# Designing an antibody Fv against a phage tail assembly protein

The target is a phage tail assembly protein from Caulobacteraceae: MTDTVFTTVEFEEGFKRGDETITKVQLRRPMAGELRGLSTMDVIRQEYAAIEKLTPRISMPALTIADVANLSAPDFLELGNAIADFFMSRQSREKAGL

The starting Fv, with heavy (HC) and light (LC) chains each numbered sequentially: VH: QVQLQQSGAELVKPGASVKLSCKASGYTSTFNFIYWVKQRPGQGLEWIGEILLELDNTNFNEKFKSKATLTVDKSSSTAYMQLSSLTSEDSAVYYCTRRRNYDYWGQGTLVTVSA VL: DIQMTQSPASLSVSVGETVTITCRASENVYIQFAWYQQKQGKSPQLLVYAVYILKDGVPSRFSGSGSGTQYSLKINSLQSEDFGSYYCQHRYSGRTTFGGGTKLEIK

In silico complex, binder last:
Amino acid sequence: MTDTVFTTVEFEEGFKRGDETITKVQLRRPMAGELRGLSTMDVIRQEYAAIEKLTPRISMPALTIADVANLSAPDFLELGNAIADFFMSRQSREKAGL
Amino acid sequence: QVQLQQSGAELVKPGASVKLSCKASGYTSTFNFIYWVKQRPGQGLEWIGEILLELDNTNFNEKFKSKATLTVDKSSSTAYMQLSSLTSEDSAVYYCTRRRNYDYWGQGTLVTVSA
Amino acid sequence: DIQMTQSPASLSVSVGETVTITCRASENVYIQFAWYQQKQGKSPQLLVYAVYILKDGVPSRFSGSGSGTQYSLKINSLQSEDFGSYYCQHRYSGRTTFGGGTKLEIK
């Protein structure tokens, strides 16, 4: 597999949607439209504001800003890692075994 | 499995420059940032800046922006920090560390600036 | 830039005691808050990241807590290997700030 179009994040605690707790979210690789107003380096660095703004645009089910803000620390880090991985070059992904 | 190997101690004169190296080995599932930290004798830790090995992209503590230059040799996975116009205030141990939560550190490089 | 005020600057305690080290940030900080231990002559080592997550291999007698502008590292039932210096660290907007450090010494 040379490029990833979708990836799944499994949250330890997750977030609530109605009476359900959602622990599994699919992310789509960000395209130019989803990246508007964002710095690619801020996303790669997993800056809070960048992850908070991008996640609603690419997640299924879509997280709101509030959902992102209420993620546990490890869940937020897992989300950010998955997002940043979309930006790794093919060479870097191969060295990391992705 | 991540390892960071730093270059050896330096004894330099005021006004000179010195170039320190930090060779990274092992792979991670995330981008490879190398962060640089200064510690003067008996004092605390100061963040100098960072460089992304994959893209040669830098970010600095404003205090060090004119003092330090960060570069990378992608083929050898080695980050470099050059310190210019050295003064006695630059005498310190300089660490490199890897990953954003700073969970792996090099052994440190002692720089001594002496007339 | 965010300023970090760490207290106390030094502390003399006996093995078996419980200590709390605090850091106060000049602004609200988020999940990128960590604690480091540095033994004399050694590189710093990560203890706690993301406010309260222990790095693998760190004993459970260590715990991190905090929110907003105030954060703490607690060490229950001190052991002889726990003496050394401790630093808090915050990362926000691409910038890293360390606290001034706490030297933990044997009484």

All structures and binding outcomes here are model predictions, not measurements.

## Round 1: HC Leu52Asn + HC Asn57Asp

Both original CDR-H2 residues rest against target Met41, and HC Asn57 also hydrogen-bonds to target Arg45. With these substitutions, predicted binding goes down, so the starting design remains the incumbent. The variant cannot be placed reliably. Surrounding a hydrophobic methionine with more polar groups may be costly, though either substitution could be responsible.

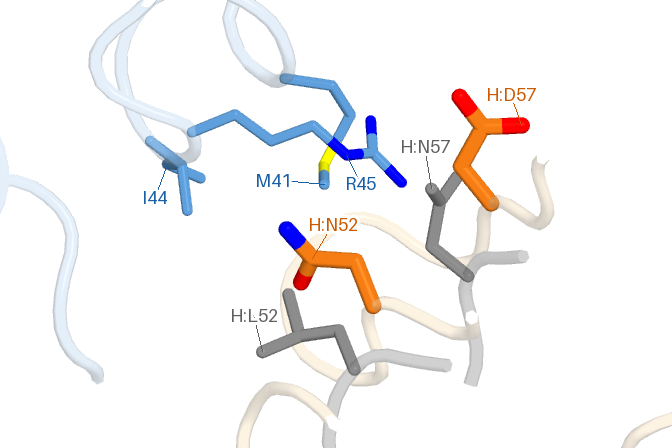
HC Leu52Asn + HC Asn57Asp laid onto the incumbent's pose, with old side chains gray, new ones orange, and target Met41, Ile44 and Arg45 blue. The close-ups each come from a single predicted structure, whose polar contacts are dashed; the text goes by what most predictions agree on, which may be fewer bonds.

## Round 2: HC Phe31Ile + LC Tyr49Leu

HC Phe31, in CDR-H1, lies against target Ile44, Ala84, Phe87 and Met88, while framework residue LC Tyr49 covers target Leu77. This variant shows poorer predicted binding and is dropped. Its pose is uncertain. Both replacements stay hydrophobic but are smaller, so lost contact area at either site is plausible.

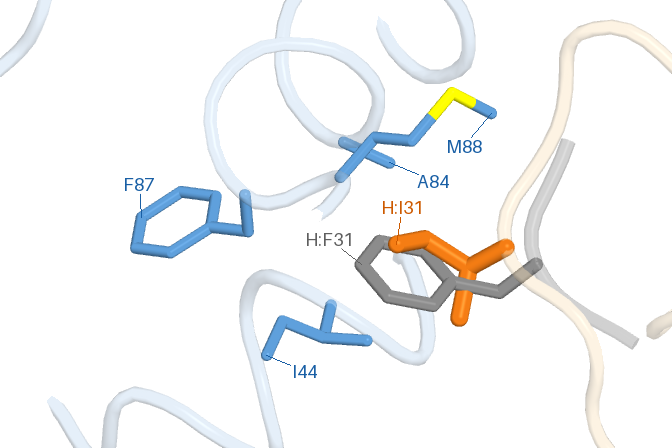
HC Phe31Ile with target Ile44, Ala84, Phe87 and Met88.

## Round 3: HC Ser29Phe + LC Ser93Asn

HC Ser29 grazes target Asp85, Met88, Ala96 and Leu98. LC Ser93, in CDR-L3, makes a backbone hydrogen bond to target Glu47. The binder is predicted to perform much like the incumbent, which stays. The new phenylalanine finds no lasting partner, and HC Asn101 gains a hydrogen bond to target Asn81. The bond from LC 93 survives, presumably because it needs only the main chain.

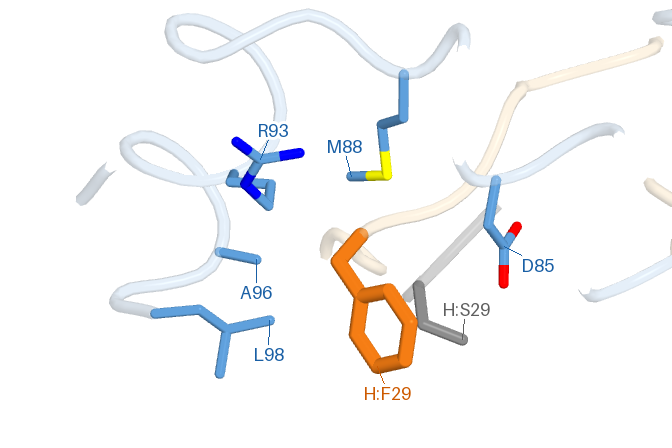
HC Ser29Phe, with the old binder laid onto the new pose, near target Asp85, Met88, Ala96 and Leu98.

## Round 4: LC Phe33Leu + LC Ser93Asn

LC Phe33, in CDR-L1, has no consistent target contact, and LC Ser93 bonds to target Glu47. Predicted binding stays about level, and the incumbent holds. The leucine also makes no lasting contact and the backbone bond persists, which may explain the indifference. HC Leu52 loses its contact with target Met41 without an evident net cost.

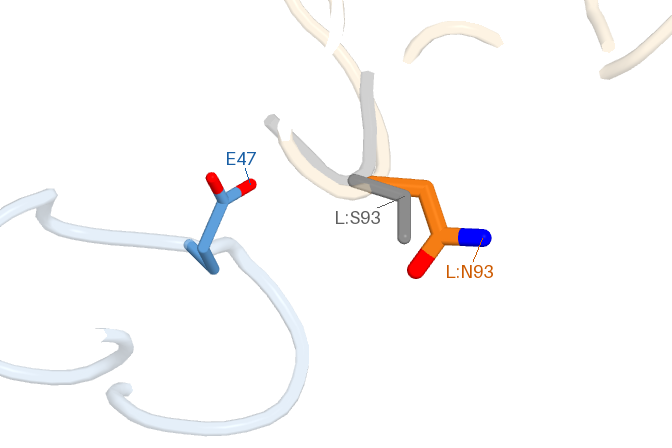
LC Ser93Asn with target Glu47.

## Round 5: HC Leu55Tyr + HC Arg100His

HC Leu55 brushes target Met41 and Ile44, while HC Arg100, in CDR-H3, just reaches target Asn81. The variant shows essentially unchanged predicted binding and is not kept. The tyrosine hydrogen-bonds to the backbone of target Phe87, and the histidine skims target Gln46 and Asn81. A new hydrogen bond may gain little when it replaces bonds to water.

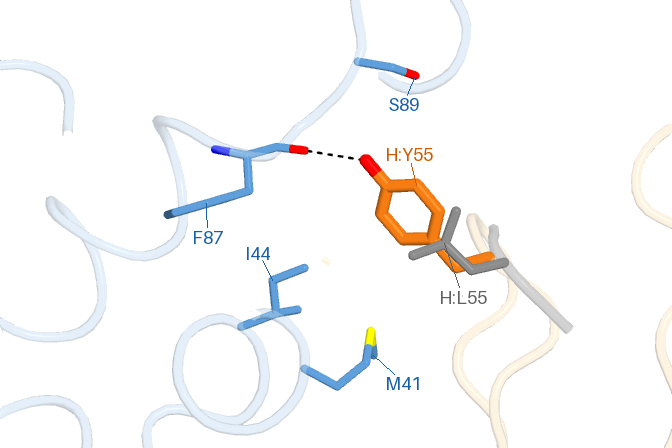
HC Leu55Tyr with target Met41, Ile44, Phe87 and Ser89.

## Round 6: HC Leu52Trp + HC Thr58Trp

HC Leu52 sits against target Met41, and HC Thr58 lightly contacts target Arg45. This binder is predicted to underperform the incumbent badly and is discarded. No dependable pose emerges. Two bulky indole rings may crowd CDR-H2 or its fit against the target helix.

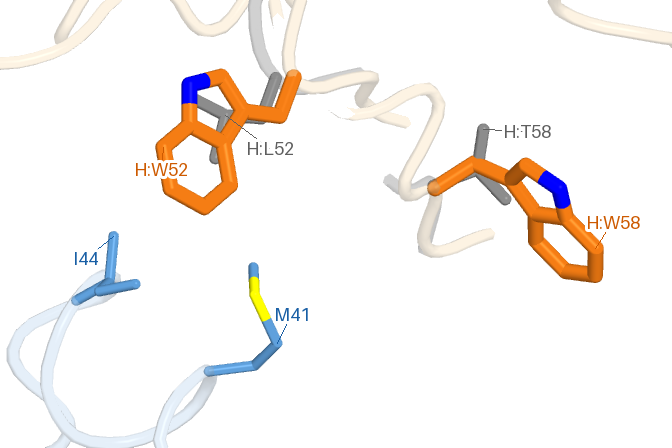
HC Leu52Trp + HC Thr58Trp with target Met41 and Ile44.

## Round 7: HC Phe31Ile + HC Glu54Asn

HC Phe31 occupies the hydrophobic patch around target Ile44, and HC Glu54 grazes target Ser92. Predicted binding hardly moves, leaving the incumbent in place. The isoleucine keeps target Ile44, Ala84 and Met88 but loses Phe87, while the asparagine settles against target Ser92 and hydrogen-bonds to it. This casts suspicion on LC Tyr49Leu in round 2, although the asparagine could be masking a cost of the isoleucine.

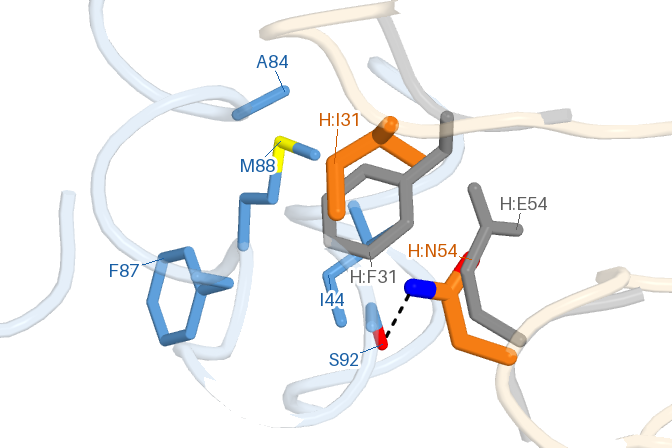
HC Phe31Ile + HC Glu54Asn with target Ile44, Ala84, Phe87, Met88 and Ser92.

## Round 8: HC Ser29Tyr + HC Phe33Leu

In CDR-H1, HC Ser29 makes only glancing contacts, whereas HC Phe33 presses against target Ile44 and Arg45. The variant shows far poorer predicted binding and is dropped. Its placement is unresolved. Since HC 29 accepted a ring in round 3, the likelier cause is losing the flat face of HC Phe33.

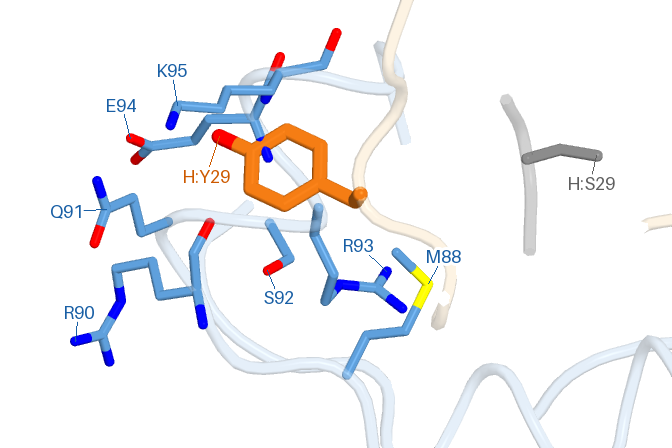
HC Ser29Tyr laid onto the incumbent's pose, near target Met88 and the stretch from Arg90 to Lys95.

## Round 9: HC Ser29Arg + HC Phe33Tyr

HC Ser29 again starts at the margin, with HC Phe33 against target Ile44 and Arg45. The binder is expected to fall far short of the incumbent, which stays. There is no trustworthy pose. Tyrosine keeps the ring, but its hydroxyl may not suit a snug, largely nonpolar site. The arginine could also contribute.

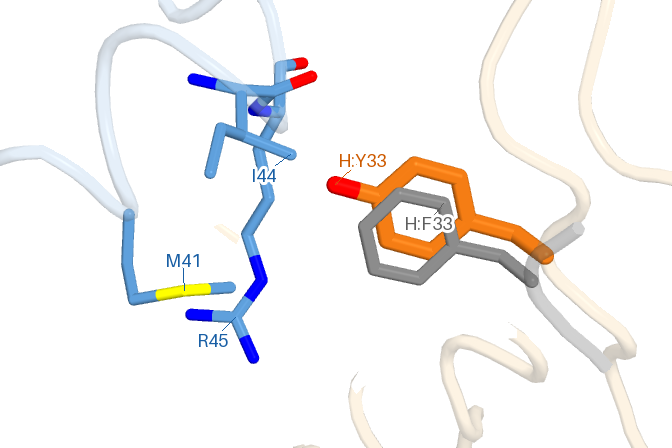
HC Phe33Tyr with target Met41, Ile44 and Arg45.

## Round 10: HC Phe31Pro + HC Phe33Leu

These two phenylalanines share target Ile44 and between them also cover target Arg45, Ala84, Phe87 and Met88. Predicted binding drops steeply, and the variant is discarded. It has no settled pose. Removing both rings probably sacrifices much hydrophobic contact, and proline may distort the loop.

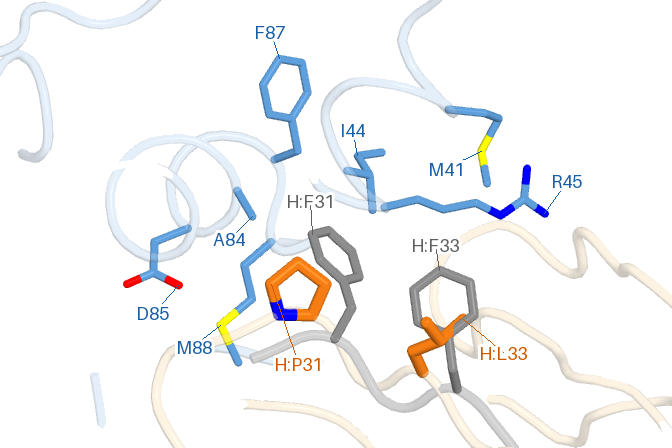
HC Phe31Pro + HC Phe33Leu with target Ile44, Arg45, Ala84, Phe87 and Met88.

## Round 11: LC Gln32Ser + LC Gly94Arg

LC Gln32 hydrogen-bonds to the backbone of target Gln46, and LC Gly94 uses its own backbone to bond to target Glu47. The variant shows better predicted binding and becomes the incumbent.

The serine has no regular partner. The arginine keeps the backbone bond, lies against target Asp42 and forms a salt bridge with it. Elsewhere, LC Ile31 reaches target Leu77, LC Tyr52 and LC Ile53 engage target Ala73, and LC Arg91 no longer sits close to the like-charged target Arg45. The salt bridge is an attractive explanation, but the serine may help by letting the light chain resettle.

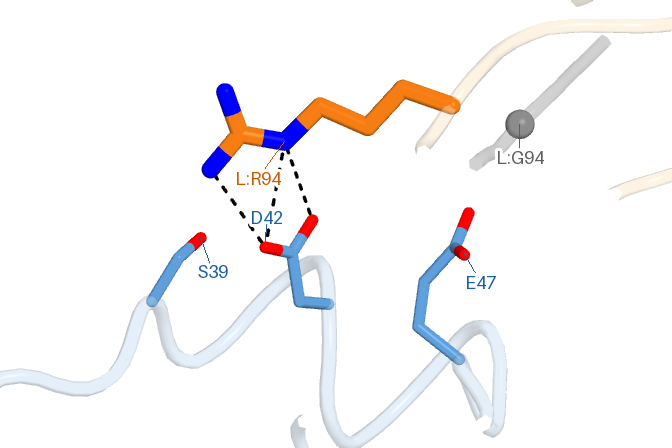
LC Gly94Arg with target Ser39, Asp42 and Glu47.

## Round 12: HC Phe31Lys + HC Glu54Ile

HC Phe31 now contacts target Ile44, Phe87 and Met88, while HC Glu54 brushes target Met88 and Ser92. The binder is predicted to trail the incumbent by a wide margin and is dropped. The model cannot place it with confidence. Unlike isoleucine, lysine at HC 31 brings charge to a hydrophobic patch, a likely penalty, though HC Glu54Ile may add to it.

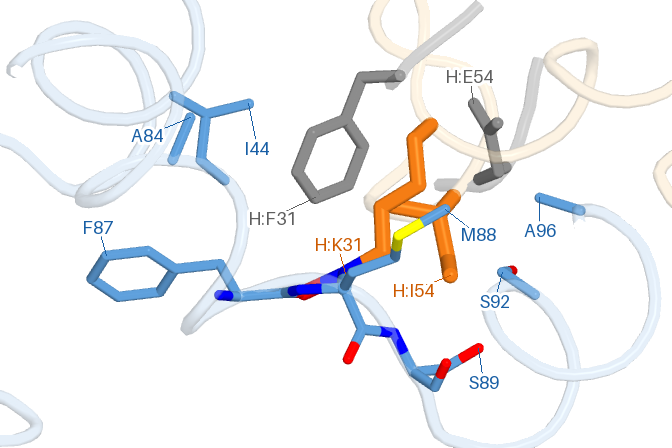
HC Phe31Lys + HC Glu54Ile with target Ile44, Phe87, Met88 and Ser92.

## Round 13: HC Asp56Gly + LC Ser93Gly

HC Asp56, in CDR-H2, has no persistent target contact, and LC Ser93 holds its backbone bond to target Glu47. Predicted binding goes up, making this the new incumbent. HC Gly56 likewise stays clear and LC Gly93 keeps the bond, so the contacts do not explain the gain. Glycine might ease a strained turn in either loop.

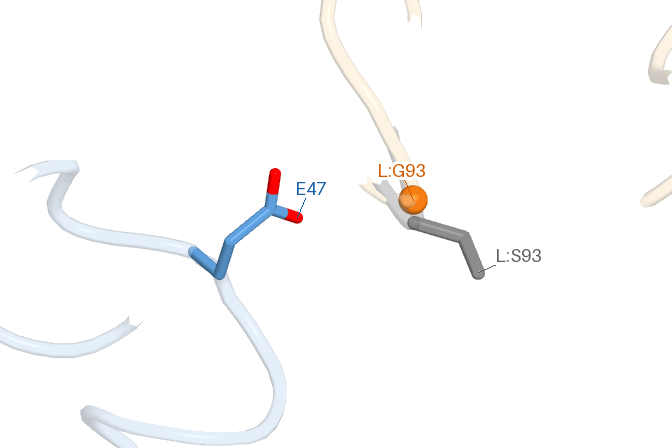
LC Ser93Gly with target Glu47.

## Round 14: HC Asn101Arg + LC Tyr92Arg

In the incumbent, HC Asn101 hydrogen-bonds to target Asn81, and LC Tyr92 leans on target Tyr48. The variant shows much poorer predicted binding and is not kept. No reliable pose is found. Losing either interaction could matter, as could adding positive charge to CDR3 loops already rich in arginine.

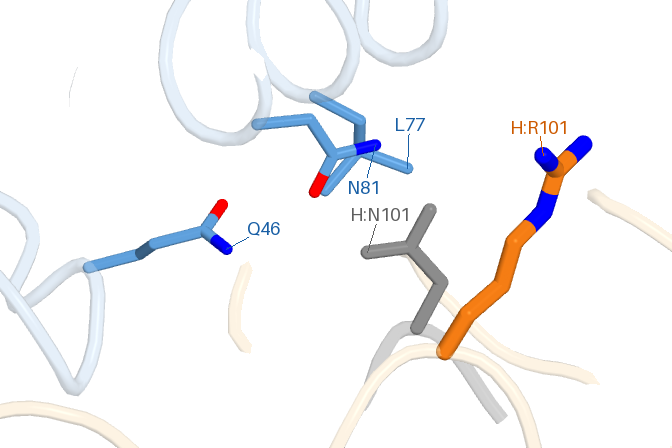
HC Asn101Arg with target Gln46, Leu77 and Asn81.

## Round 15: HC Asn57Tyr + HC Asn101Arg

HC Asn57 rests against target Met41, and HC Asn101 bonds to target Asn81. The binder is predicted to perform far below the incumbent, which stays. The tyrosine retains the Met41 contact, but the arginine only grazes target Glu78 and Asn81. Neighboring HC Arg100 loses its close contact with target Asn81 and its bond to that residue's backbone, while LC Arg94 draws against target Asp42. Disruption around target Asn81 is the likeliest cause and would also fit round 14, though HC Asn101Arg is never tested alone.

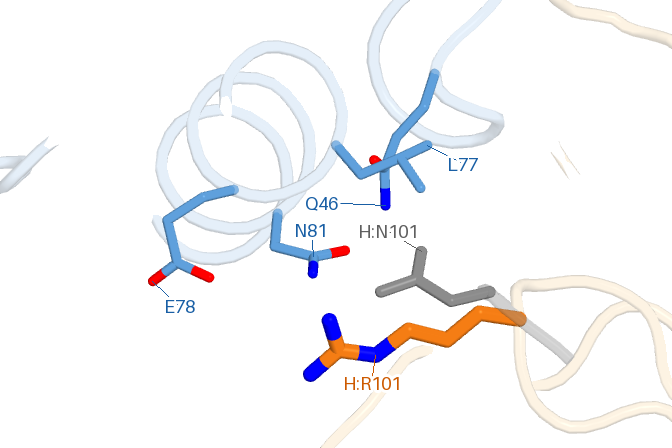
HC Asn101Arg with target Gln46, Leu77, Glu78 and Asn81.

## What the predictions favor

The best design comes from round 13 and carries HC Asp56Gly + LC Gln32Ser + LC Ser93Gly + LC Gly94Arg. Its predicted binding is far better than that of the starting design, with moderate confidence in the modelled interface.

Its sequence is: VH: QVQLQQSGAELVKPGASVKLSCKASGYTSTFNFIYWVKQRPGQGLEWIGEILLELGNTNFNEKFKSKATLTVDKSSSTAYMQLSSLTSEDSAVYYCTRRRNYDYWGQGTLVTVSA VL: DIQMTQSPASLSVSVGETVTITCRASENVYISFAWYQQKQGKSPQLLVYAVYILKDGVPSRFSGSGSGTQYSLKINSLQSEDFGSYYCQHRYGRRTTFGGGTKLEIK

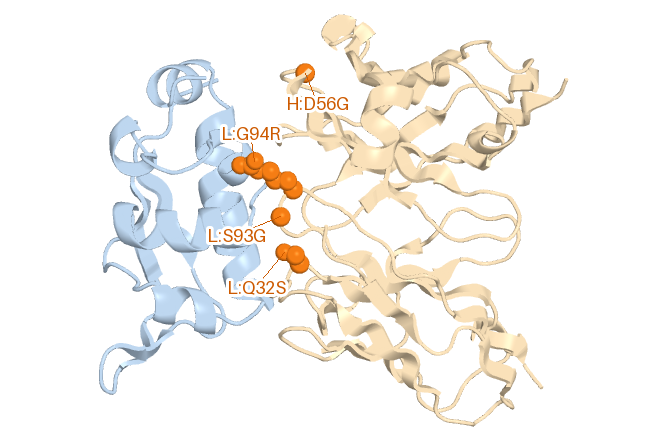
The whole final complex, with the target pale blue, the binder pale orange, and side chains that differ from the start as orange spheres.

Because substitutions come in pairs, preferences at single positions are inferences. The predictions favor hydrophobic cover for target Met41, Ile44, Phe87 and Met88: phenylalanine at HC 33, phenylalanine or possibly isoleucine at HC 31, and leucine at HC 52. On the light chain, LC Ile31, Tyr49, Tyr52 and Ile53 cover the target surface from Ala73 to Leu77, while LC Tyr30 and Tyr92 supply rings for target Tyr48.

Polar sites call for matched partners. HC Glu50 pairs with target Arg45, LC Arg94 with target Asp42, and HC Arg100 with target Asp85. HC Arg100 and the compact HC Asn101 both hydrogen-bond to target Asn81. The backbone at LC 93 and 94 holds target Glu47, and the best design has small residues at LC 32, LC 93 and HC 56.

The predictions argue against replacing HC Phe33, putting charge or proline at HC 31, placing tryptophans at HC 52 and 58 together, or using arginine at HC 101. Further positive charge near target Arg45 also looks unwise, since HC Arg99 and LC Arg94 already lie close to it.